# Substitutions at the interface between a minibinder and ClpS

## The starting design

The starting design was an 89-residue helical minibinder directed at the ATP-dependent Clp protease adapter protein ClpS from Cyanobacteriota. All structures and outcomes were computed from predicted interfaces, and none was measured.

Target sequence: MSVETLEKRSTNRKLAPRYRVLLHNDDYNSMEYVVQVLMQTVPSITQPQAVSIMMEAHTNGMALVITCAQEHAEFYCETLKNHGLTSTIEPEE

Starting binder sequence: SNYAAMAAFYTPKTAELARESIARRIKRLRETLEKVKKGEMAIEDIEEPLELLRILRNWAKAIGAEELAKQLEELIKKVEELLKKRKAQ

Modelled complex:
């Protein structure tokens, strides 16, 4: 097995693309509900972080929830939407 | 402890939607595992799915989806075994 073979295998390893999960402002859900949904959906989010995300979405129209791998982002986004929130994902780069 | 809070949060409708989402993702993850077993995908590509499997298992338990939770535990064990074999080689 040559060095070129090992390098080719190494260069073929995928860097998993990361995706931003975004929360958009809405006028239909209470702030308390939004905070609860964020915390229940994304295990790593603390209550202060959820409040900050909710406030940023309210103030700026949109806020970053988390950056993560594609499959995680899709699940989080789908779950946020299933609970009545507006969410999208976009590639980090 | 956290499961009780999660269970209290779900309504019958959101629990049904969660069951459907988990079931679809189990199907995707089984297909991925089959590709790894056939050598069509690198085993390193299942490490991140393993983390997601654990998240889904916790959701399944919280909403009382016992059959889905059993399927997720089975998949978690299969992925862990495959990763263990890779480290041994």
């Amino acid at each position: 097995m040559s060095v070129e073979t090992l390098e080719k295998r190494s260069t073929n390893r995928k860097l998993a693309p990361r995706y931003r999960v975004l929360l958009h402002n809405d006028d239909y859900n209470s702030m308390e509900y939004v905070v609860q949904v964020l915390m229940q959906t994304v295990p790593s989010i603390t209550q202060p972080q959820a409040v900050s995300i909710m406030m940023e979405a309210h103030t700026n129209g949109m806020a970053l929830v988390i950056t993560c791998a594609q499959e995680h982002a899709e699940f989080y986004c789908e779950t946020l939407k299933n609970h009545g929130l507006t969410s999208t994902i976009e590639p980090e780069e | 402890s956290n499961y009780a809070a999660m269970a209290a949060f779900y309504t019958p409708k959101t629990a049904e939607l969660a069951r459907e989402s988990i079931a679809r993702r189990i199907k995707r993850l089984r297909e991925t595992l089959e590709k790894v077993k056939k050598g069509e995908m690198a085993i390193e590509d299942i490490e991140e799915p393993l983390e997601l499997l654990r998240i889904l298992r916790n959701w399944a338990k919280a909403i009382g989806a016992e059959e889905l939770a059993k399927q997720l535990e089975e998949l978690i064990k299969k992925v862990e075994e495959l990763l263990k074999k890779r480290k041994a080689q």

The binder sat mainly against the target helix bearing Glu71 to His83. From binder helix 2, Arg24, Arg25 and Arg28 formed salt bridges with an acidic patch made of target Glu71, Glu74 and Glu78, and Ser21 hydrogen-bonded to target Glu78. From helix 3, Leu52, Leu56 and Trp59 gathered around target Phe75. Binder Phe9, Tyr10 and Thr14 met target His83. Below, residues belong to the binder unless assigned to the target.

## Helices 2 and 3 at the acidic patch

Per the model, changing alanine 5 to isoleucine and leucine 52 to arginine probably impaired recognition of the target severely. Leu52 had rested against target Glu71, His72 and Phe75, whereas Ala5 only grazed target Gln40. The variant could not be placed reliably on ClpS. A long, charged side chain in a closely packed site was the likelier cause, although the substitutions were not separated.

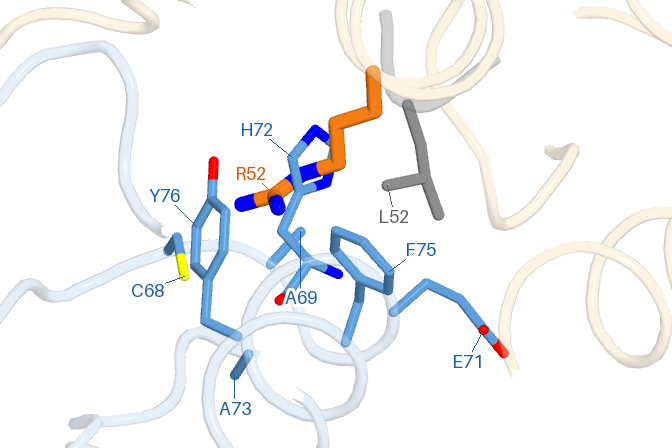
Leucine 52 to arginine, overlaid on the earlier pose, with the old side chain in gray, the new one in orange and target residues, including Glu71, His72 and Phe75, in blue. Only one of the repeated predictions is pictured each time, with dashes for its possible hydrogen bonds; a bond that most other predictions lack is treated as absent in the text.

Upon substitution of arginine 25 to lysine and arginine 28 to tyrosine, the complex was predicted to form far less readily. Arg25 had paired with target Glu71 and Glu78, and Arg28 with target Glu71 and Glu74. No dependable binding mode emerged. Lysine keeps the charge but lacks arginine's broad hydrogen-bonding group, and tyrosine is neutral, so either could have weakened this network.

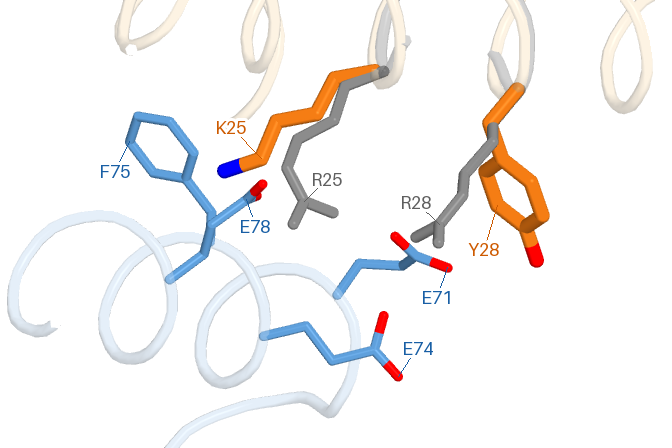
Arginine 25 to lysine and arginine 28 to tyrosine, overlaid on the earlier pose beside target Glu71, Glu74, Phe75 and Glu78.

In the serine 21 to histidine variant, the binder's modelled hold on the target was much weaker. Serine had hydrogen-bonded to target Glu78, and this substitution alone left the binder's placement uncertain. The bulky ring may not have fitted where the small hydroxyl had sat.

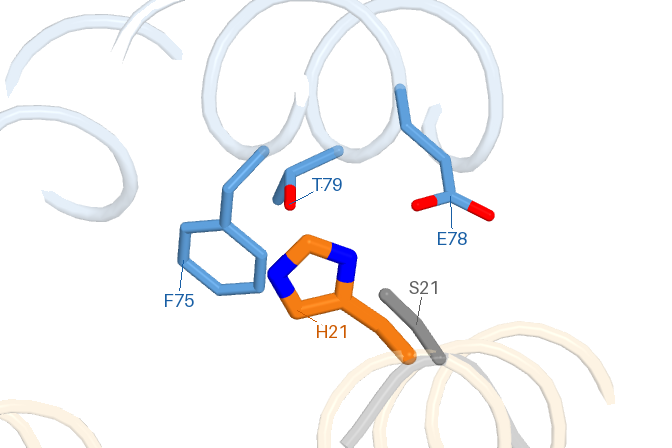
Serine 21 to histidine, overlaid on the earlier pose near target Phe75, Glu78 and Thr79.

Bearing the arginine 28 to leucine and aspartate 45 to isoleucine substitutions, the binder was predicted to bind far less strongly. Asp45 had only brushed target Lys14, while Arg28 had made salt bridges that leucine cannot form. Their loss was a plausible cause, but there was no trustworthy complex to inspect. The starting design remained the best design so far.

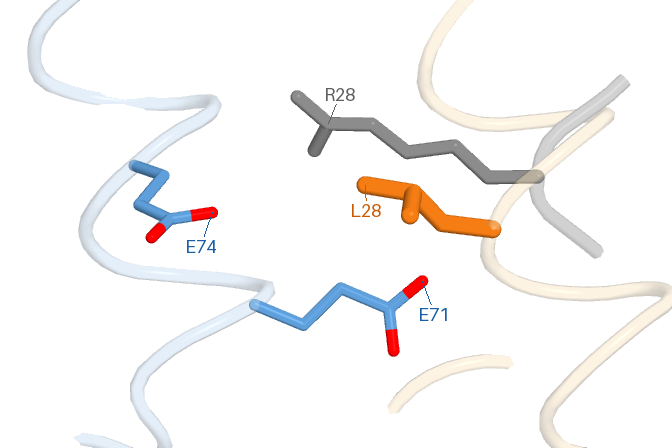
Arginine 28 to leucine, with target Glu71 and Glu74.

## The surface around target Phe75

According to the model, changing leucine 56 to methionine and tryptophan 59 to methionine probably enhanced recognition greatly. Both positions stayed against target Phe75, although Met59 gave up the tryptophan's contacts with target Gln40 and Thr41. Nearby, the Leu52 backbone gained a hydrogen bond to target His72, and Ile55 met target Tyr76. The flexible, unbranched side chains may have let helix 3 settle more closely. Neither could be credited alone, and both were carried forward.

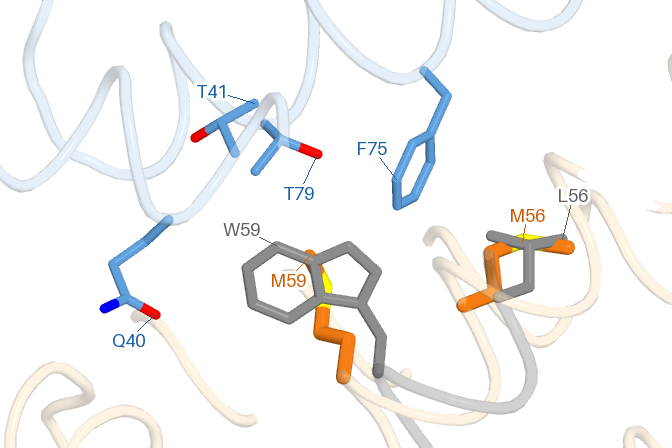
Leucine 56 to methionine and tryptophan 59 to methionine, with target Gln40, Thr41, Phe75 and Thr79.

Upon substitution of phenylalanine 9 to tyrosine and leucine 52 to aspartate, the complex was expected to form much less readily. Phe9 had nestled among target Gln36, Val37, Gln40 and His83, and Leu52 had adjoined target Glu71 and Phe75. The new contacts could not be established. Aspartate would exchange nonpolar packing for a negative charge beside a glutamate, and the tyrosine hydroxyl may have added a cost.

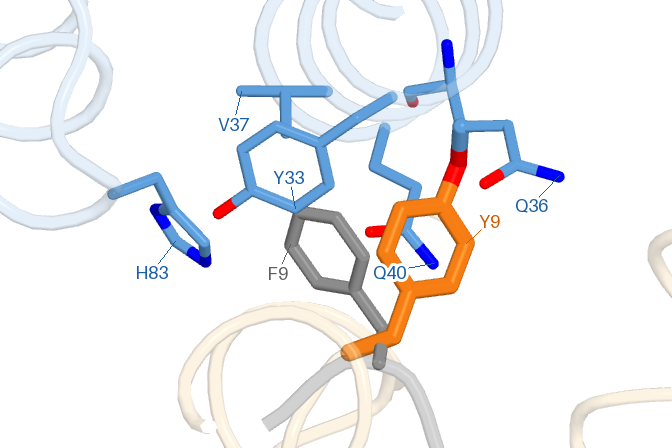
Phenylalanine 9 to tyrosine, with target Gln36, Val37, Gln40 and His83.

In the variant combining leucine 52 to lysine with isoleucine 55 to valine, the computed hold on the target was far weaker. Ile55 had lain against target Pro43 and Tyr76, which the shorter valine might reach less well. No reliable arrangement was found. As with arginine, a positive charge at position 52 seemed a poor exchange for leucine, despite the neighboring target Glu71.

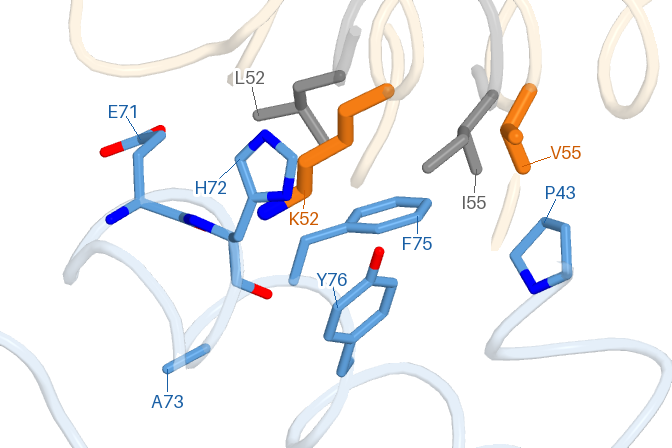
Leucine 52 to lysine and isoleucine 55 to valine, overlaid on the earlier pose near target Pro43, Glu71, His72, Phe75 and Tyr76.

Bearing the arginine 25 to glutamate substitution, the binder was predicted to bind much less strongly. In the best design so far, Arg25 bridged target Glu71, Glu74 and Glu78 and leaned on target Phe75. Reversing its charge presumably turned attraction into repulsion, and the model could no longer settle on a complex.

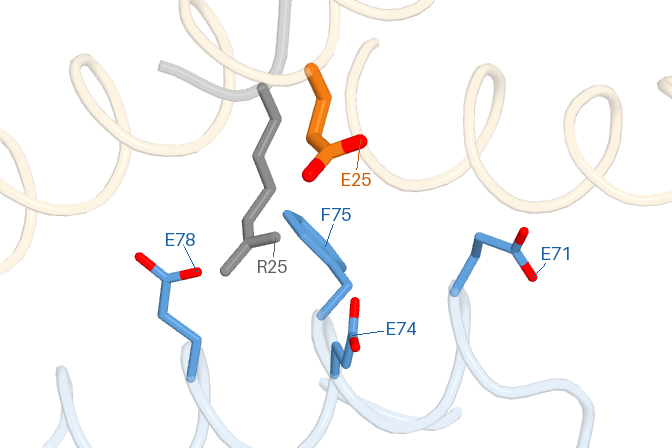
Arginine 25 to glutamate, with target Glu71, Glu74, Phe75 and Glu78.

Per the model, changing alanine 18 to threonine and leucine 52 to serine probably impaired recognition sharply. Ser52 still met target His72 but lost leucine's packing with target Glu71 and Phe75, along with the backbone hydrogen bond. Thr18 remained peripheral, like the alanine before it. Ser21 gained contacts with target Glu78 and Asn82, apparently too little to offset the losses.

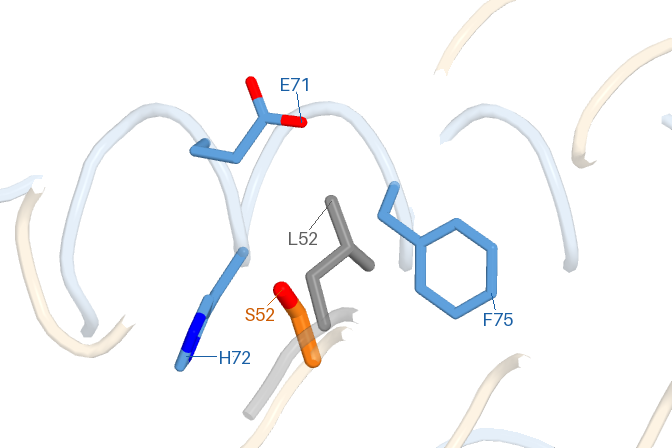
Leucine 52 to serine, with target Glu71, His72 and Phe75.

Upon substitution of threonine 14 to glycine and methionine 56 to tyrosine, the modelled complex formed far less readily. Thr14 had contacted target His83, and Met56 target Phe75, but the variant's position was unresolved. Glycine may have loosened helix 2, and a rigid tyrosine may have crowded a site that accepted leucine and methionine.

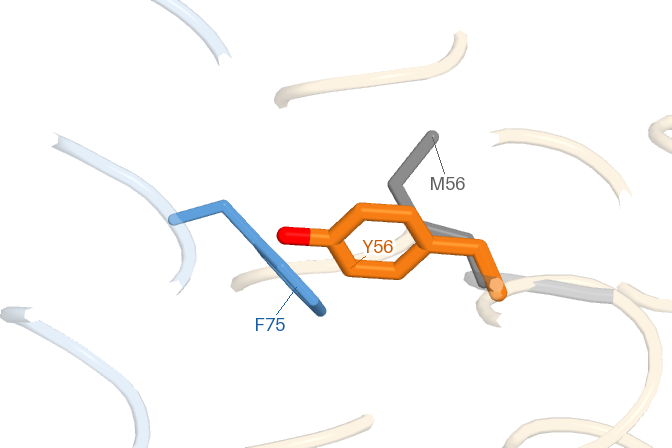
Methionine 56 to tyrosine, overlaid on the earlier pose beside target Phe75.

## Helix 2 and the neighboring contacts

In the lysine 27 to proline variant, the binder's predicted hold on the target was stronger. Neither residue made a lasting contact with ClpS. Elsewhere, Ile22 reached target Phe75, and Glu48 met target Cys68 and hydrogen-bonded to the backbone of target Ala69, while the Leu52 backbone bond was lost. Proline usually disrupts helices and may have shifted this one, but no direct contact explained the gain. The substitution was carried forward.

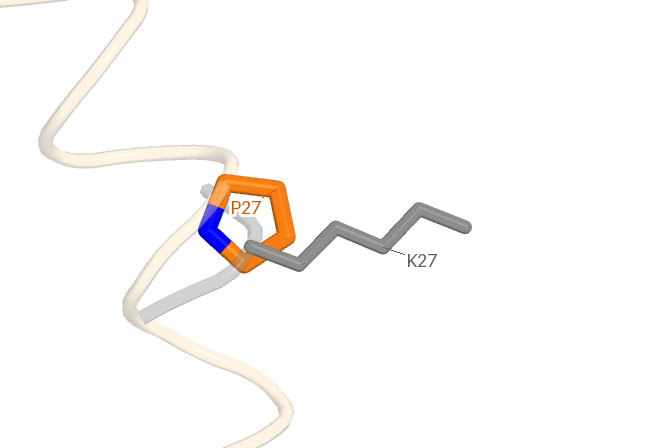
Lysine 27 to proline, with no target residue near enough to be drawn.

Bearing the threonine 14 to glycine and methionine 59 to tyrosine substitutions, the binder was expected to bind less strongly. Tyr59 kept the contact with target Phe75, added target Thr79 and hydrogen-bonded to target His83. However, positions 9 and 14 lost their packing with that histidine, Ile22 left target Phe75, and Glu48 left target Cys68. These scattered losses seemed to outweigh the local gain.

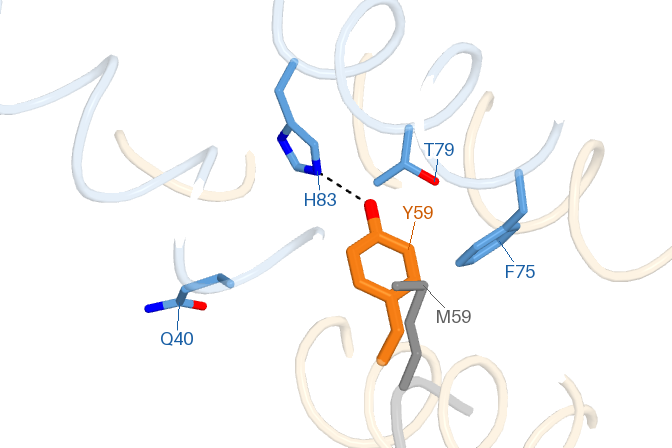
Methionine 59 to tyrosine, with target Gln40, Phe75, Thr79 and His83.

According to the model, changing serine 21 to glutamate and arginine 28 to tyrosine probably impaired recognition severely. Both original residues had bonded to the acidic patch, and the variant found no well-defined position. The pair added a negative charge near target Glu78 and removed a positive one near target Glu71 and Glu74, which likely spoiled the electrostatic match.

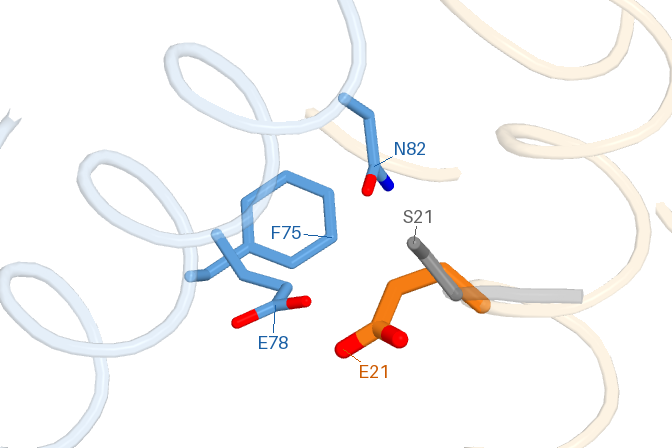
Serine 21 to glutamate, with target Phe75, Glu78 and Asn82.

Upon substitution of methionine 6 to asparagine and phenylalanine 9 to lysine, both in helix 1, the complex was predicted to form less readily. Position 6 lost a marginal contact with target Gln40. Lys9 only skimmed target Gln36, Gln40 and His83 and no longer reached target Val37, suggesting that the aromatic ring had filled this site better than a flexible, charged chain.

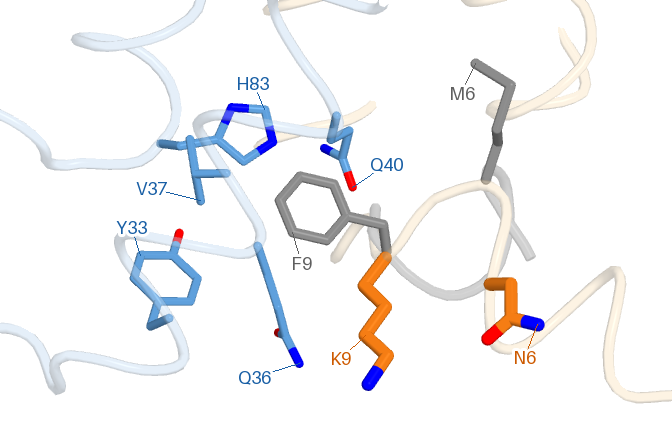
Methionine 6 to asparagine and phenylalanine 9 to lysine, with target Gln36, Val37, Gln40 and His83.

## The center and edges of the interface

In the leucine 52 to methionine variant, the computed hold on the target was weaker. Methionine touched target Glu71, His72 and Phe75 just as leucine had, so the contacts did not explain the difference. Leucine's branched shape may have mattered in addition to its nonpolar character.

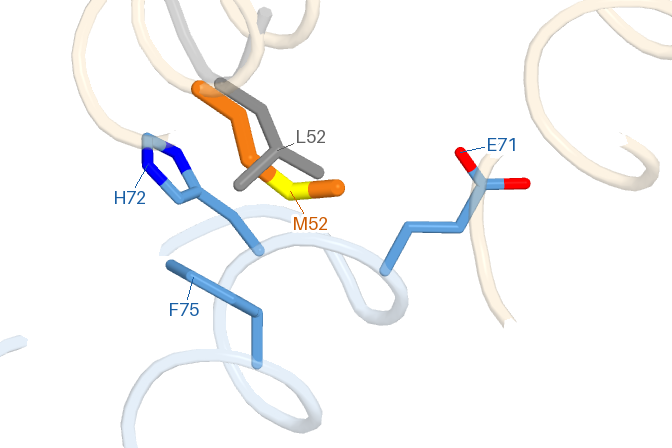
Leucine 52 to methionine, with target Glu71, His72 and Phe75.

Bearing the isoleucine 22 to arginine and arginine 28 to lysine substitutions, the binder was predicted to bind far less strongly. Ile22 had rested on target Phe75, and Arg28 had paired with target Glu71 and Glu74. The new geometry was too uncertain to interpret. A charge in place of nonpolar packing, poorer salt bridges from lysine, or both could have been responsible.

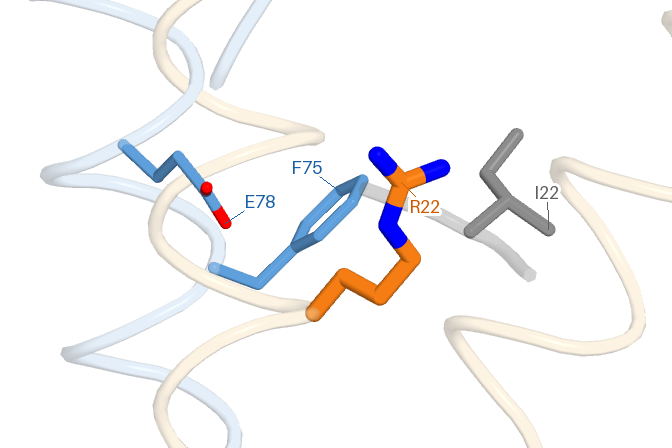
Isoleucine 22 to arginine, overlaid on the earlier pose near target Phe75 and Glu78.

Per the model, changing serine 21 to asparagine and glutamate 51 to histidine probably left recognition intact. Asn21 traded the hydrogen bond to target Glu78 for bonds to target Thr79 and the backbone of target Phe75, while position 51 stayed against target His72. Arg25 gained a salt bridge to target Glu74, but Ile22 lost its packing. A compact, neutral polar residue thus seemed acceptable at position 21, although the variant was not kept.

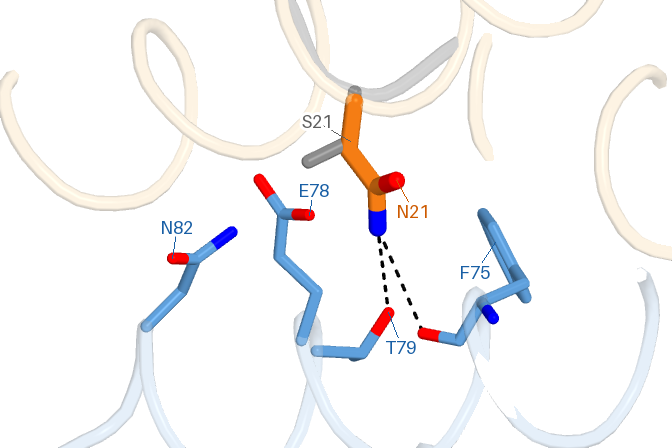
Serine 21 to asparagine, with target Phe75, Glu78, Thr79 and Asn82.

Upon substitution of proline 49 to histidine and glutamate 51 to serine, the complex was predicted to form more readily. Pro49 had made no lasting contact, and His49 only grazed target Glu71, while Ser51 touched target His72 more lightly than glutamate had. Glu48 left target Cys68 but gained a salt bridge to target Arg18, Arg25 bonded to the backbone of target Glu74, and Ser21 settled against target Glu78. Removing a proline from helix 3, or a negative charge near an acidic surface, may have helped indirectly. Both substitutions were carried forward.

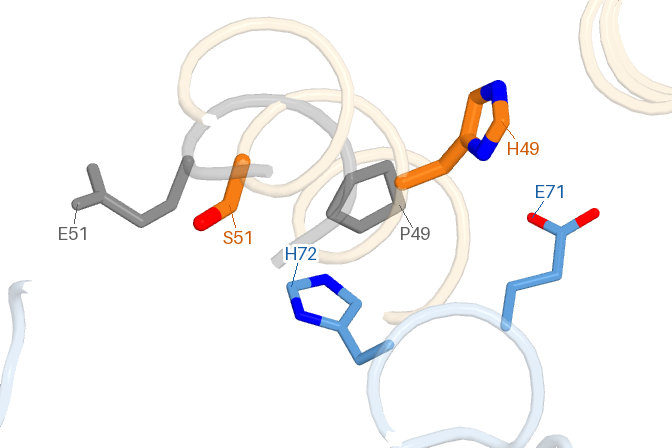
Proline 49 to histidine and glutamate 51 to serine, with target Glu71 and His72.

In the variant combining lysine 13 to glutamate with alanine 18 to proline, the modelled hold on the target was much weaker. Position 13 made no steady contact before or after, and position 18 stayed at the margin near target Asn82. Thr14 lost its packing with target His83, as did Glu48 with target His72, although Met59 reached target Thr79. Proline may have distorted helix 2, but an effect of the charge reversal could not be excluded.

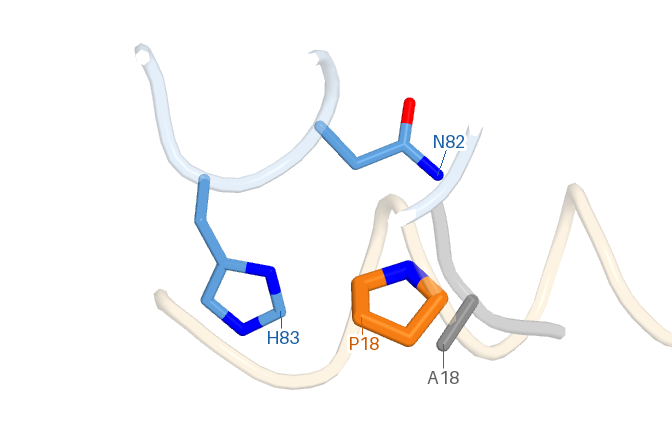
Alanine 18 to proline, with target Asn82 and His83.

## The interface as a whole

The best design overall combined lysine 27 to proline, proline 49 to histidine, glutamate 51 to serine, leucine 56 to methionine and tryptophan 59 to methionine. It was predicted to bind far better than the starting design, and its interface was modelled with confidence.

Final binder sequence: SNYAAMAAFYTPKTAELARESIARRIPRLRETLEKVKKGEMAIEDIEEHLSLLRIMRNMAKAIGAEELAKQLEELIKKVEELLKKRKAQ

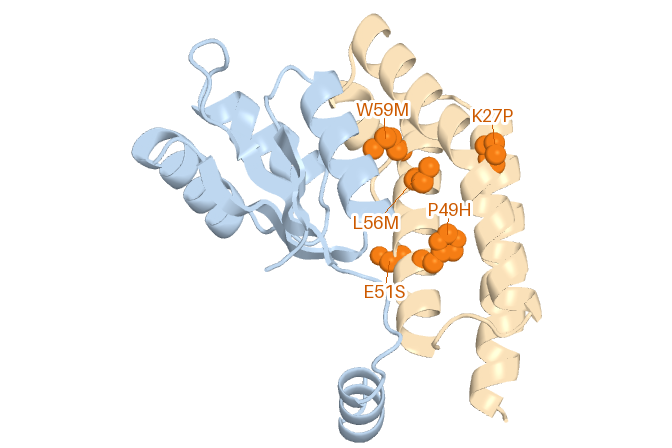
The final complex, with the target in pale blue, the binder in pale orange and side chains that differ from the start as orange spheres.

The predictions favored a binder that surrounded target Phe75 with nonpolar, nonaromatic side chains: leucine at 52, isoleucine at 22 and the methionine pair at 56 and 59, with Ile55 alongside on target Pro43 and Tyr76. They favored arginines facing the acidic patch, most clearly at 25. Arg28 was replaced only alongside other substitutions, and Arg24 was never varied. Position 21 suited a small, neutral hydrogen-bonding residue. At the edges, the aromatic Phe9 and the small Thr14 covered target His83, and Glu48 paired with target Arg18.

The predictions disfavored variants with charged or small polar residues at 52, negative charge at 21 or 25, histidine at 21, glycine at 14, or charged replacements for Phe9 and Ile22, although much of this evidence came from paired substitutions. Positions with little direct contact also mattered, and the benefit of proline at 27 did not extend to the variant with proline at 18.